User: The target is a RelE/StbE family addiction module toxin from Bacilli.

Target sequence: MNEYRIEVSESAQNDLREIVRYIQTDLTSPGTAEHFLDGIEKMLEQLAFMPQKFQYVRDDYLASKEYRYTRYKSYLIFYTVDDNHHFVYIHRILNSSRQWEYLI

Starting binder: SRELALFEGFFEEGERLRRLIREAMEELRSRSRSREREREREREREREIERALERFEESYEELESSGGASASLAAPIYRSIRRSYRAYALLAAQ

A model of the two together, with the target as the first chain:
């Protein structure tokens, strides 16, 4: 099995915590927060097996640095792939409505 | 739910440990003089970090045993913070 290791940046760790707290507290929907975590986990599993499945970001500079993204509901998962060391680096997990070009 | 509470607690312990490590590494990198007072502070920091690491390890074990999707997401976060601790331990040994 050609599985890549998933690595998560400190920023992406904070993104996850903030999204969960927002859904659980501000939207008062802990069941939705649990589904979000389940969905993110399954997306990361897909990246571990097929990290080059999704497209480069549509920003010239970030694409030149080989940043890729995938979507889960309204959230974008930004990542890069290190084929030499077999890992996927998750940079950010952000709502698609944000100006993410400046946050990555 | 219990899973969400364990997940939030894991982040809290991880952030506490990361903050302590960052502060200790700043102090170690700035040391250019050996003074007894500075060495005493470093030992006190080491004890704080060891206690925070123990709490972090316990929090991770508890979250992992819960079996939810958050346990799978916690693994790379755990590894990230363990790497920071290792870097600190190497620097502190100098």
């Amino acid at each position: 099995m050609n599985e890549y290791r998933i690595e998560v940046s400190e920023s992406a760790q904070n993104d996850l915590r903030e999204i969960v707290r927002y859904i659980q507290t501000d939207l008062t929907s802990p069941g939705t927060a649990e589904h979000f975590l389940d969905g993110i986990e399954k997306m990361l599993e897909q990246l571990a097996f097929m990290p080059q499945k999704f497209q480069y970001v549509r920003d010239d500079y970030l694409a030149s640095k080989e940043y890729r993204y995938t979507r889960y509901k309204s959230y974008l998962i930004f990542y890069t792939v290190d084929d030499n060391h077999h890992f996927v680096y998750i940079h950010r997990i952000l709502n698609s409505s944000r100006q993410w070009e400046y946050l990555i | 739910s219990r899973e969400l509470a364990l997940f939030e607690g894991f982040f809290e312990e991880g952030e506490r440990l990361r903050r302590l490590i960052r502060e200790a590494m700043e102090e170690l990198r700035s040391r250019s003089r050996s003074r007894e007072r500075e060495r005493e502070r470093e030992r006190e920091r080491e004890r704080e970090i060891e206690r925070a690491l123990e709490r972090f390890e316990e929090s991770y074990e508890e979250l992992e045993s819960s079996g939810g999707a958050s346990a799978s997401l916690a693994a790379p976060i755990y590894r990230s913070i363990r790497r920071s601790y290792r870097a600190y331990a190497l620097l502190a040994a100098q």

All structures, and all judgments of whether binding improves, worsens or holds, are computed rather than measured.

What happens in the first trial, with arginine in place of the binder's Ser72?

Model: Predicted affinity rises sharply. The starting binder cannot be placed reliably on the target, whereas Arg72 in helix 3 now rests against target Glu41 and forms a salt bridge with it. Pairing opposite charges plausibly helps settle the binder in one position. This variant becomes the parent sequence, the basis for further substitutions.

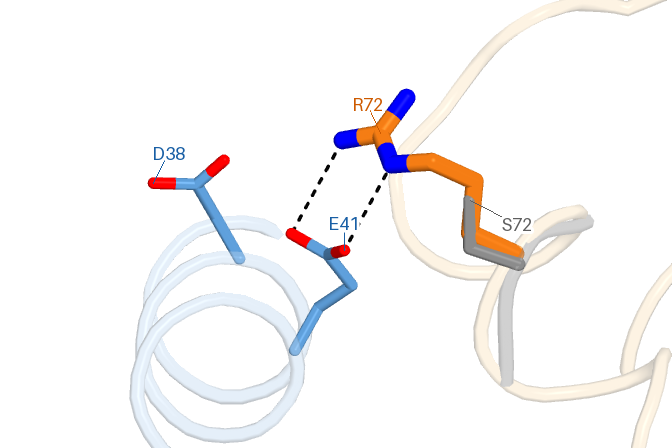
Arginine in place of Ser72 near target Asp38 and Glu41, with the old side chain gray, the new one orange and target residues blue. These views use one predicted model apiece and draw its polar contacts as dashes; the discussion ignores those that don't recur across predictions.

User: What about asparagine in place of Arg18, arginine in place of Ala69 and serine in place of Arg83, together?

Model: The combination is computed to be strongly favorable. In helix 1, Asn18 gives up arginine's salt bridge to target Glu10, but still touches that residue and hydrogen bonds to target Gln13. Loop residue Ala69 lies against target Asp38 and Glu41, while Arg69 only grazes Asp38. In helix 3, Ser83 loses the salt bridge to target Glu7.

Elsewhere, binder Phe11 gains contact with target Leu16, and binder Ile77 with target Val8. A hydrogen bond from binder Ser80 to the Val8 backbone replaces one from binder Arg79 to the backbone of target Ile6. The binder may be seating itself better, though no single substitution can be credited. All three carry forward.

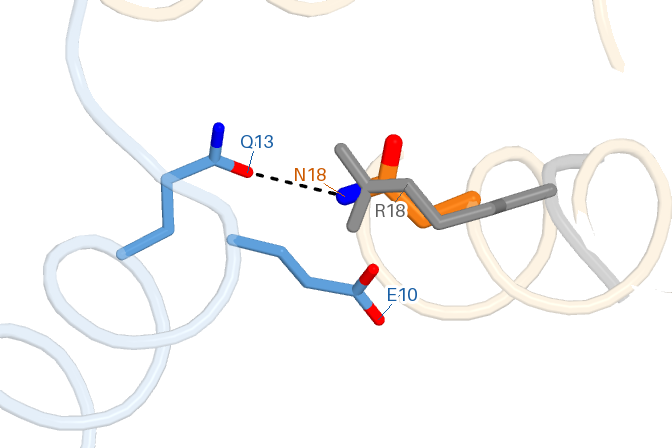
Asparagine in place of Arg18, with target Glu10 and Gln13.

User: And leucine in place of Asn18?

Model: Predicted affinity falls steeply. Leucine still touches target Glu10, but its hydrocarbon side chain cannot keep asparagine's hydrogen bond to target Gln13. This polar patch seems to need a polar partner, and Asn18 stays.

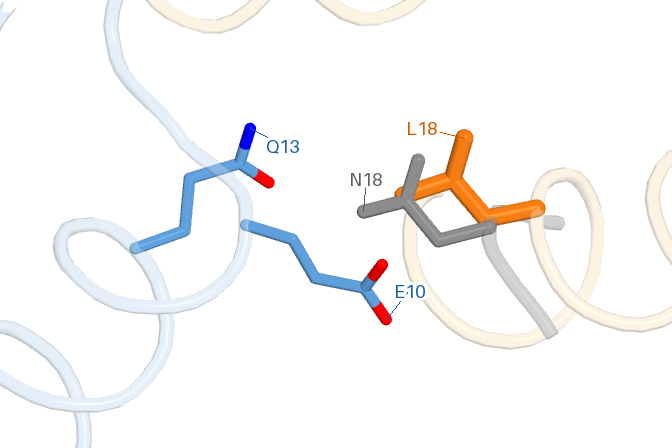
Leucine in place of Asn18, with target Glu10 and Gln13.

User: How does the binder fare with lysine in place of Glu8, tyrosine in place of Phe11 and threonine in place of Ile77?

Model: The set is predicted to destabilize the complex severely, leaving no reliable binding arrangement. In the parent sequence, Glu8 forms salt bridges with target Arg17 and Arg21, Phe11 lies against target Leu16 and Arg17, and Ile77 meets target Val8 and Gln13. Lysine could repel the arginines, and the new hydroxyl groups could disturb nonpolar packing, but these effects cannot be separated. None of the substitutions is kept.

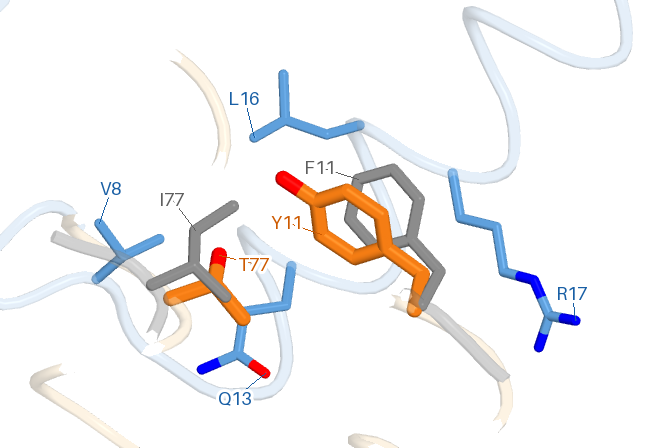
Tyrosine in place of Phe11 and threonine in place of Ile77, overlaid on the parent's pose, with target Val8, Gln13, Leu16 and Arg17.

User: What does isoleucine in place of Pro76 do?

Model: It is predicted to stabilize the complex. Proline at this helix 3 position touches target Ile6; isoleucine keeps that contact and also reaches target Leu44, although binder Ile77 loses target Val8. The branched side chain probably covers this hydrophobic patch better, and removing proline may help the helix. Ile76 joins the parent sequence.

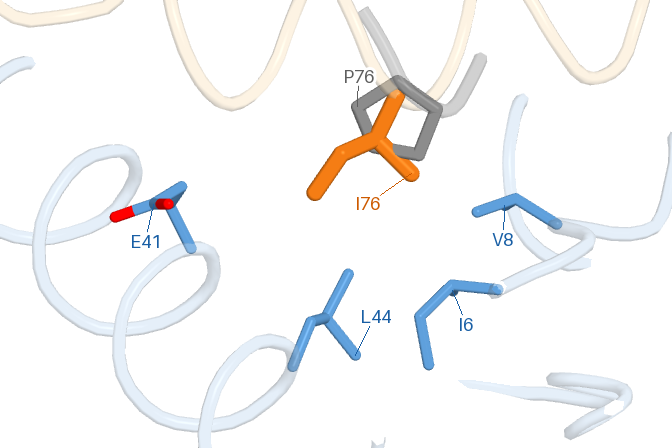
Isoleucine in place of Pro76, with target Ile6, Val8, Glu41 and Leu44.

User: What about glutamate in place of Leu28?

Model: The predicted effect is strongly negative. Neither residue at this helix 1 position has a lasting contact with the target, so the contacts do not explain it. A charge here might disturb the binder's own fold. Leu28 stays.

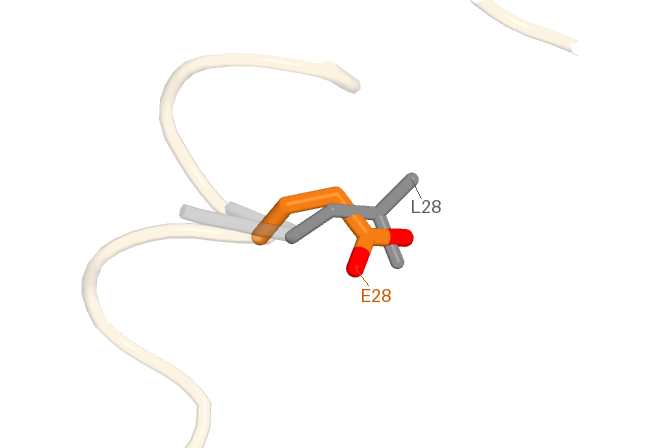
Glutamate in place of Leu28, with no target residue near enough to draw.

User: And asparagine in place of Leu4?

Model: This is computed to be highly unfavorable. Leu4, early in helix 1, nestles against target Gln24, Ala33 and Glu34. Asparagine keeps Glu34 and hydrogen bonds to the backbone of target Pro30, but loses Gln24 and Ala33. The new bond apparently cannot make up for leucine's packing, so the substitution is dropped.

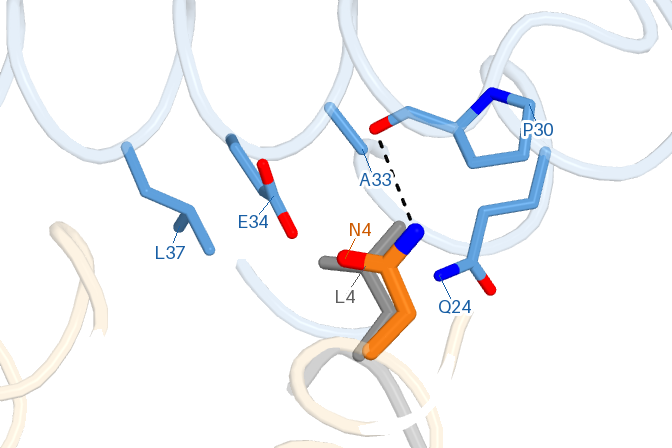
Asparagine in place of Leu4, with target Gln24, Pro30, Ala33, Glu34 and Leu37.

User: What follows from histidine in place of Phe7?

Model: Predicted affinity falls a long way. Both rings reach from helix 1 to target Leu37, and some contacts even appear elsewhere, so contacts alone do not account for the loss. The more polar histidine may be a poorer partner for leucine. Phe7 remains.

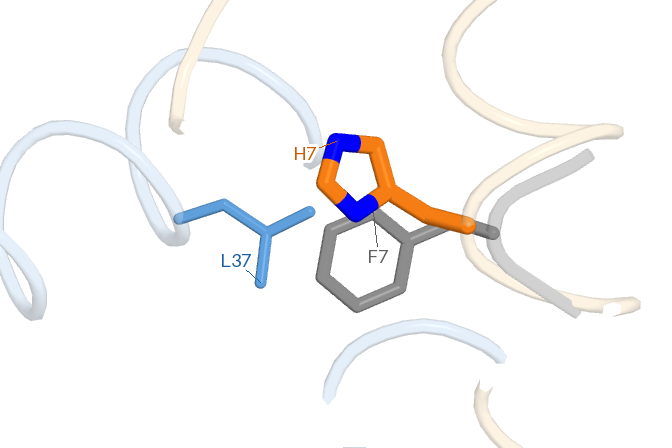
Histidine in place of Phe7, with target Leu37.

User: How about leucine in place of Phe11?

Model: The predicted effect is roughly neutral. Leucine, in helix 1, retains the contact with target Arg17 but loses target Leu16, while binder Ile77 regains target Val8. An aromatic ring seems dispensable here, but without a clear gain the parent sequence keeps Phe11.

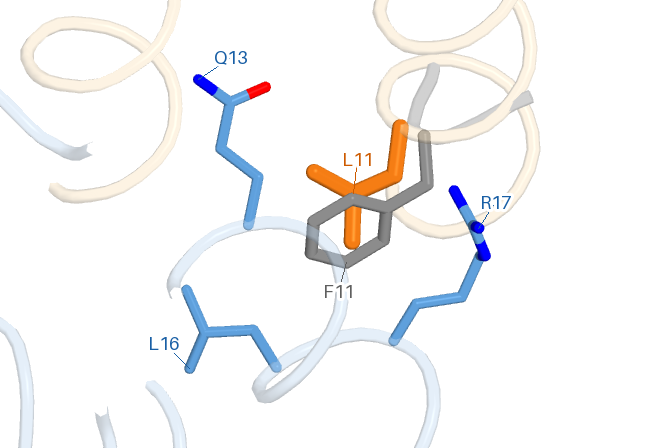
Leucine in place of Phe11, with target Gln13, Leu16 and Arg17.

User: What happens with methionine in place of Glu8?

Model: Predicted affinity rises. This helix 1 position trades salt bridges with target Arg17 and Arg21 for packing against target Val20 and Arg21. Meanwhile, binder Glu12 takes up a salt bridge with Arg21, and binder Phe11 reaches target Leu37. Flexible, nonpolar methionine probably suits valine and the hydrocarbon stretch of arginine, while a neighbor satisfies the charge. Met8 carries forward.

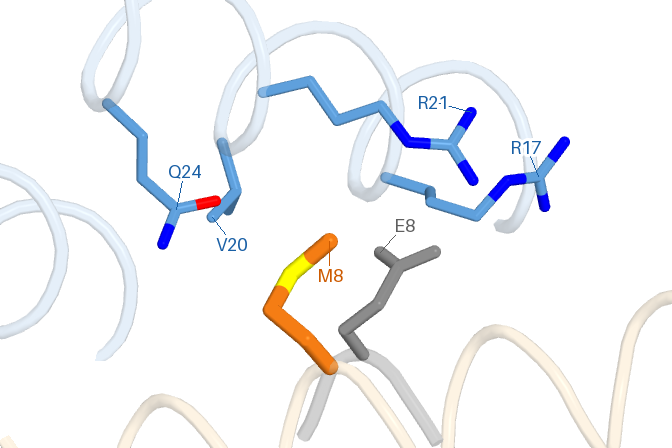
Methionine in place of Glu8, with target Arg17, Val20, Arg21 and Gln24.

User: And arginine in place of Glu64?

Model: Predicted affinity is essentially unchanged. This helix 2 position makes no persistent target contact with either side chain, which may be why it tolerates a reversed charge. Glu64 is retained.

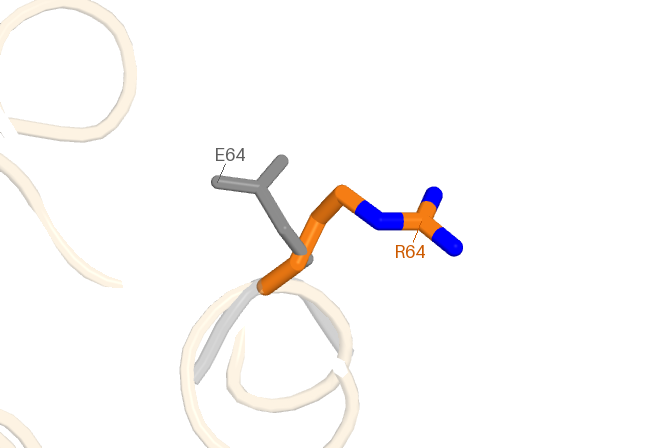
Arginine in place of Glu64, with no target residue near enough to draw.

User: What does alanine in place of Phe7 do?

Model: It is predicted to destabilize the complex. Alanine scarcely reaches target Leu37, which the ring covers. Binder Phe11 also loses target Leu16, and binder Ala71 and Arg72 lose their backbone hydrogen bonds to target Glu41. Taken with the histidine trial, this suggests that position 7 needs both bulk and nonpolar character. Phe7 stays.

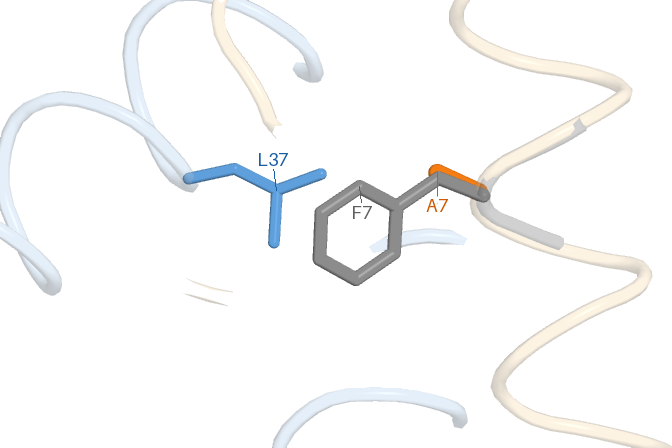
Alanine in place of Phe7, with target Leu37.

User: What about valine in place of Ile81?

Model: The substitution is computed to be about neutral. Ile81 in helix 3 leans on target Gln13, while the shorter valine only brushes it. That contact seems to contribute little, and the parent sequence is unchanged.

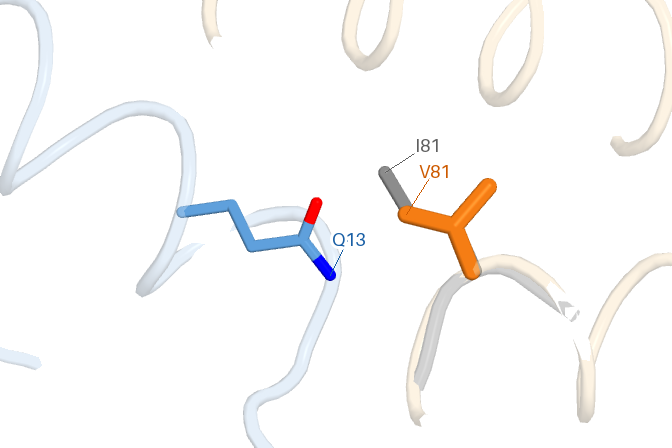
Valine in place of Ile81, with target Gln13.

User: And histidine in place of Glu15?

Model: Predicted affinity holds about level. Histidine preserves this helix 1 position's contact with target Arg17 and adds a hydrogen bond to target Asn14, while binder Glu12 switches its salt bridge from target Arg21 to Arg17. The added bond may only offset bonds lost to water. Glu15 remains.

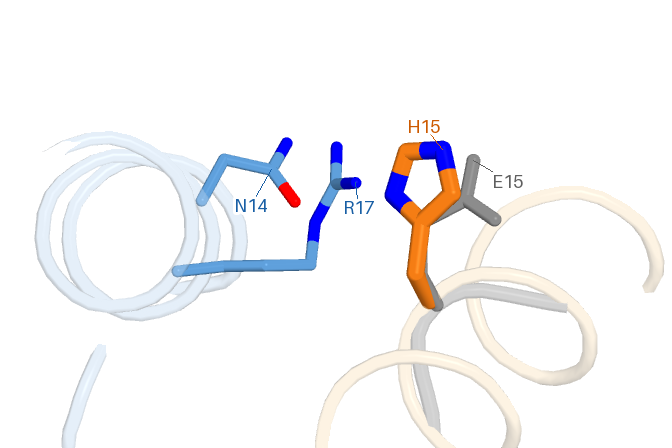
Histidine in place of Glu15, with target Asn14 and Arg17.

User: What comes of combining leucine in place of Asn18, aspartate in place of Ser70 and valine in place of Ile81?

Model: The predicted effect is negative, and large. Leu18 again loses the hydrogen bond to target Gln13, and Val81 hardly reaches that residue. In the loop, Ser70 only skims the target; Asp70 presses against target Leu37 and Asp38 and hydrogen bonds to the latter's backbone, but brings negative charge close to target Asp38 and Glu41. Repulsion may contribute, though the earlier Leu18 trial suggests that leucine alone could explain the loss. The set is discarded.

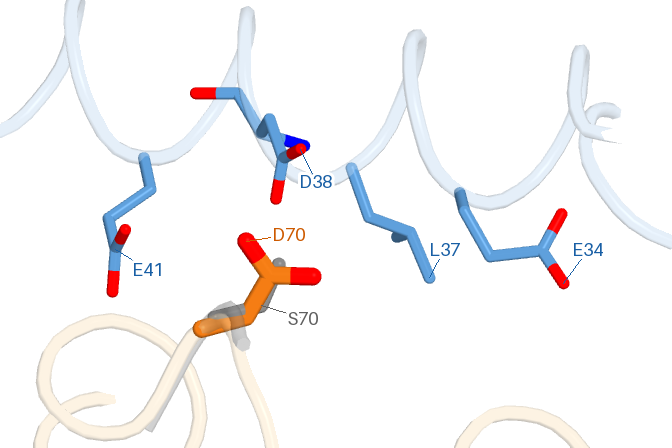
Aspartate in place of Ser70, with target Glu34, Leu37, Asp38 and Glu41.

User: How about leucine in place of Phe11, histidine in place of Glu15 and leucine in place of Ile77?

Model: Together they leave the complex's predicted stability about the same. Leu11 keeps target Arg17 but loses target Leu16 and Leu37. His15 adds its hydrogen bond to target Asn14, and position 77 in helix 3 shifts from target Gln13 to target Val8 and Leu16. Leu77 may cover some of what Leu11 vacates, though this trial does not isolate that. None carries forward.

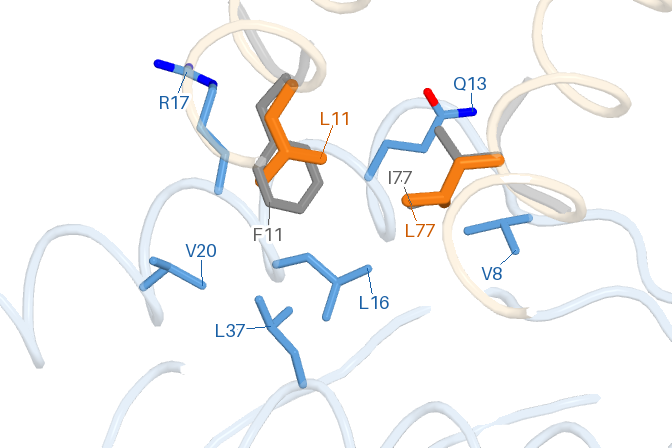
Leucine in place of both Phe11 and Ile77, with target Val8, Gln13, Leu16, Arg17, Val20 and Leu37.

User: What happens with phenylalanine in place of Leu4?

Model: It is computed to be unfavorable. The ring keeps leucine's contacts with target Gln24, Ala33 and Glu34 and adds target Leu37. However, binder Phe11 loses Leu37, binder Leu73 loses target Ile40, and binder Glu12 loses its salt bridge to target Arg21. The extra bulk may push other side chains out of position, and Leu4 is kept.

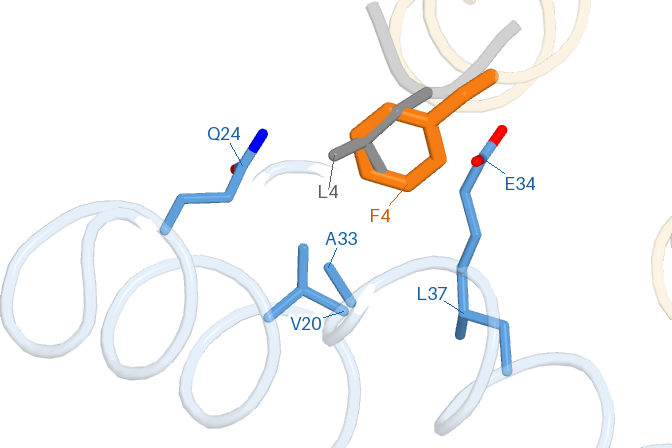
Phenylalanine in place of Leu4, with target Val20, Gln24, Ala33, Glu34 and Leu37.

User: And glutamate in place of Asn18?

Model: Predicted affinity falls. Like asparagine, glutamate hydrogen bonds to target Gln13 and touches target Glu10, but it sets a negative charge beside that acidic residue. Repulsion is a likely cause, and binder Phe11 also loses target Leu37. Asn18 stays.

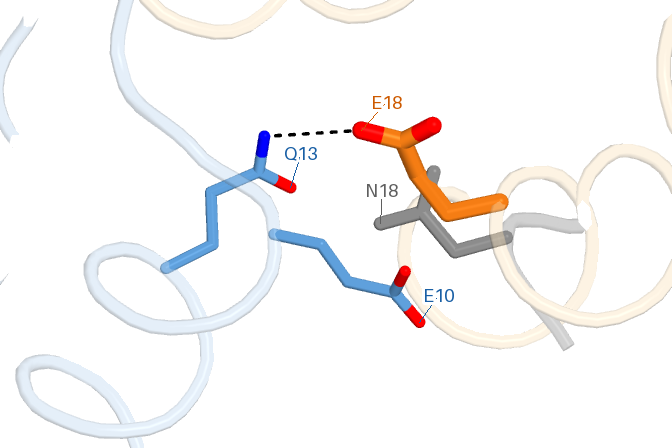
Glutamate in place of Asn18, with target Glu10 and Gln13.

User: Which design is best overall, and what does this target want from a binder?

Model: The best design carries Met8, Asn18, Arg69, Arg72, Ile76 and Ser83. Its predicted affinity is far above the starting binder's, and its interface is modelled with confidence.

Final sequence: SRELALFMGFFEEGERLNRLIREAMEELRSRSRSREREREREREREREIERALERFEESYEELESSGGRSARLAAIIYRSIRSSYRAYALLAAQ

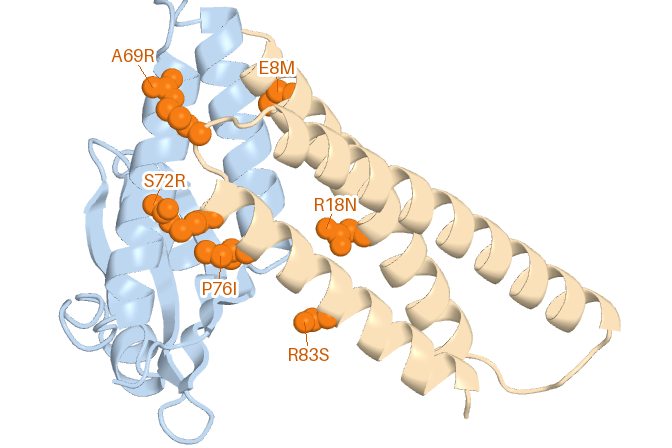
The whole final complex, with the target pale blue, the binder pale orange and side chains that differ from the start as orange spheres.

The predictions favor an interface carried by binder helices 1 and 3, with nonpolar packing flanked by polar partners. In helix 1, they favor a medium-sized aliphatic residue at position 4 against target Ala33, a large nonpolar one at 7 against target Leu37, and methionine at 8 against target Val20 and Arg21. Position 11 accepts phenylalanine or leucine. At 18, they favor an uncharged hydrogen-bonding partner for target Gln13. Binder Glu12 and Arg22 form salt bridges with target Arg21 and Glu10, respectively, though neither is tested directly.

In helix 3, they favor arginine at 72 beside target Glu41 and Glu45, and a branched hydrophobic residue at 76 against target Ile6 and Leu44. In the model, the backbone of binder residues 71 to 73 hydrogen bonds to target Glu41, binder Leu73 covers target Leu37 and Ile40, and binder Ser80 bonds to the backbone of target Val8. Binder positions 15, 64 and 81 tolerate the alternatives tried.

The predictions argue against asparagine or phenylalanine at binder position 4, small or polar residues at 7, leucine or negative charge at 18, and glutamate at 28, even though that position lies outside the interface.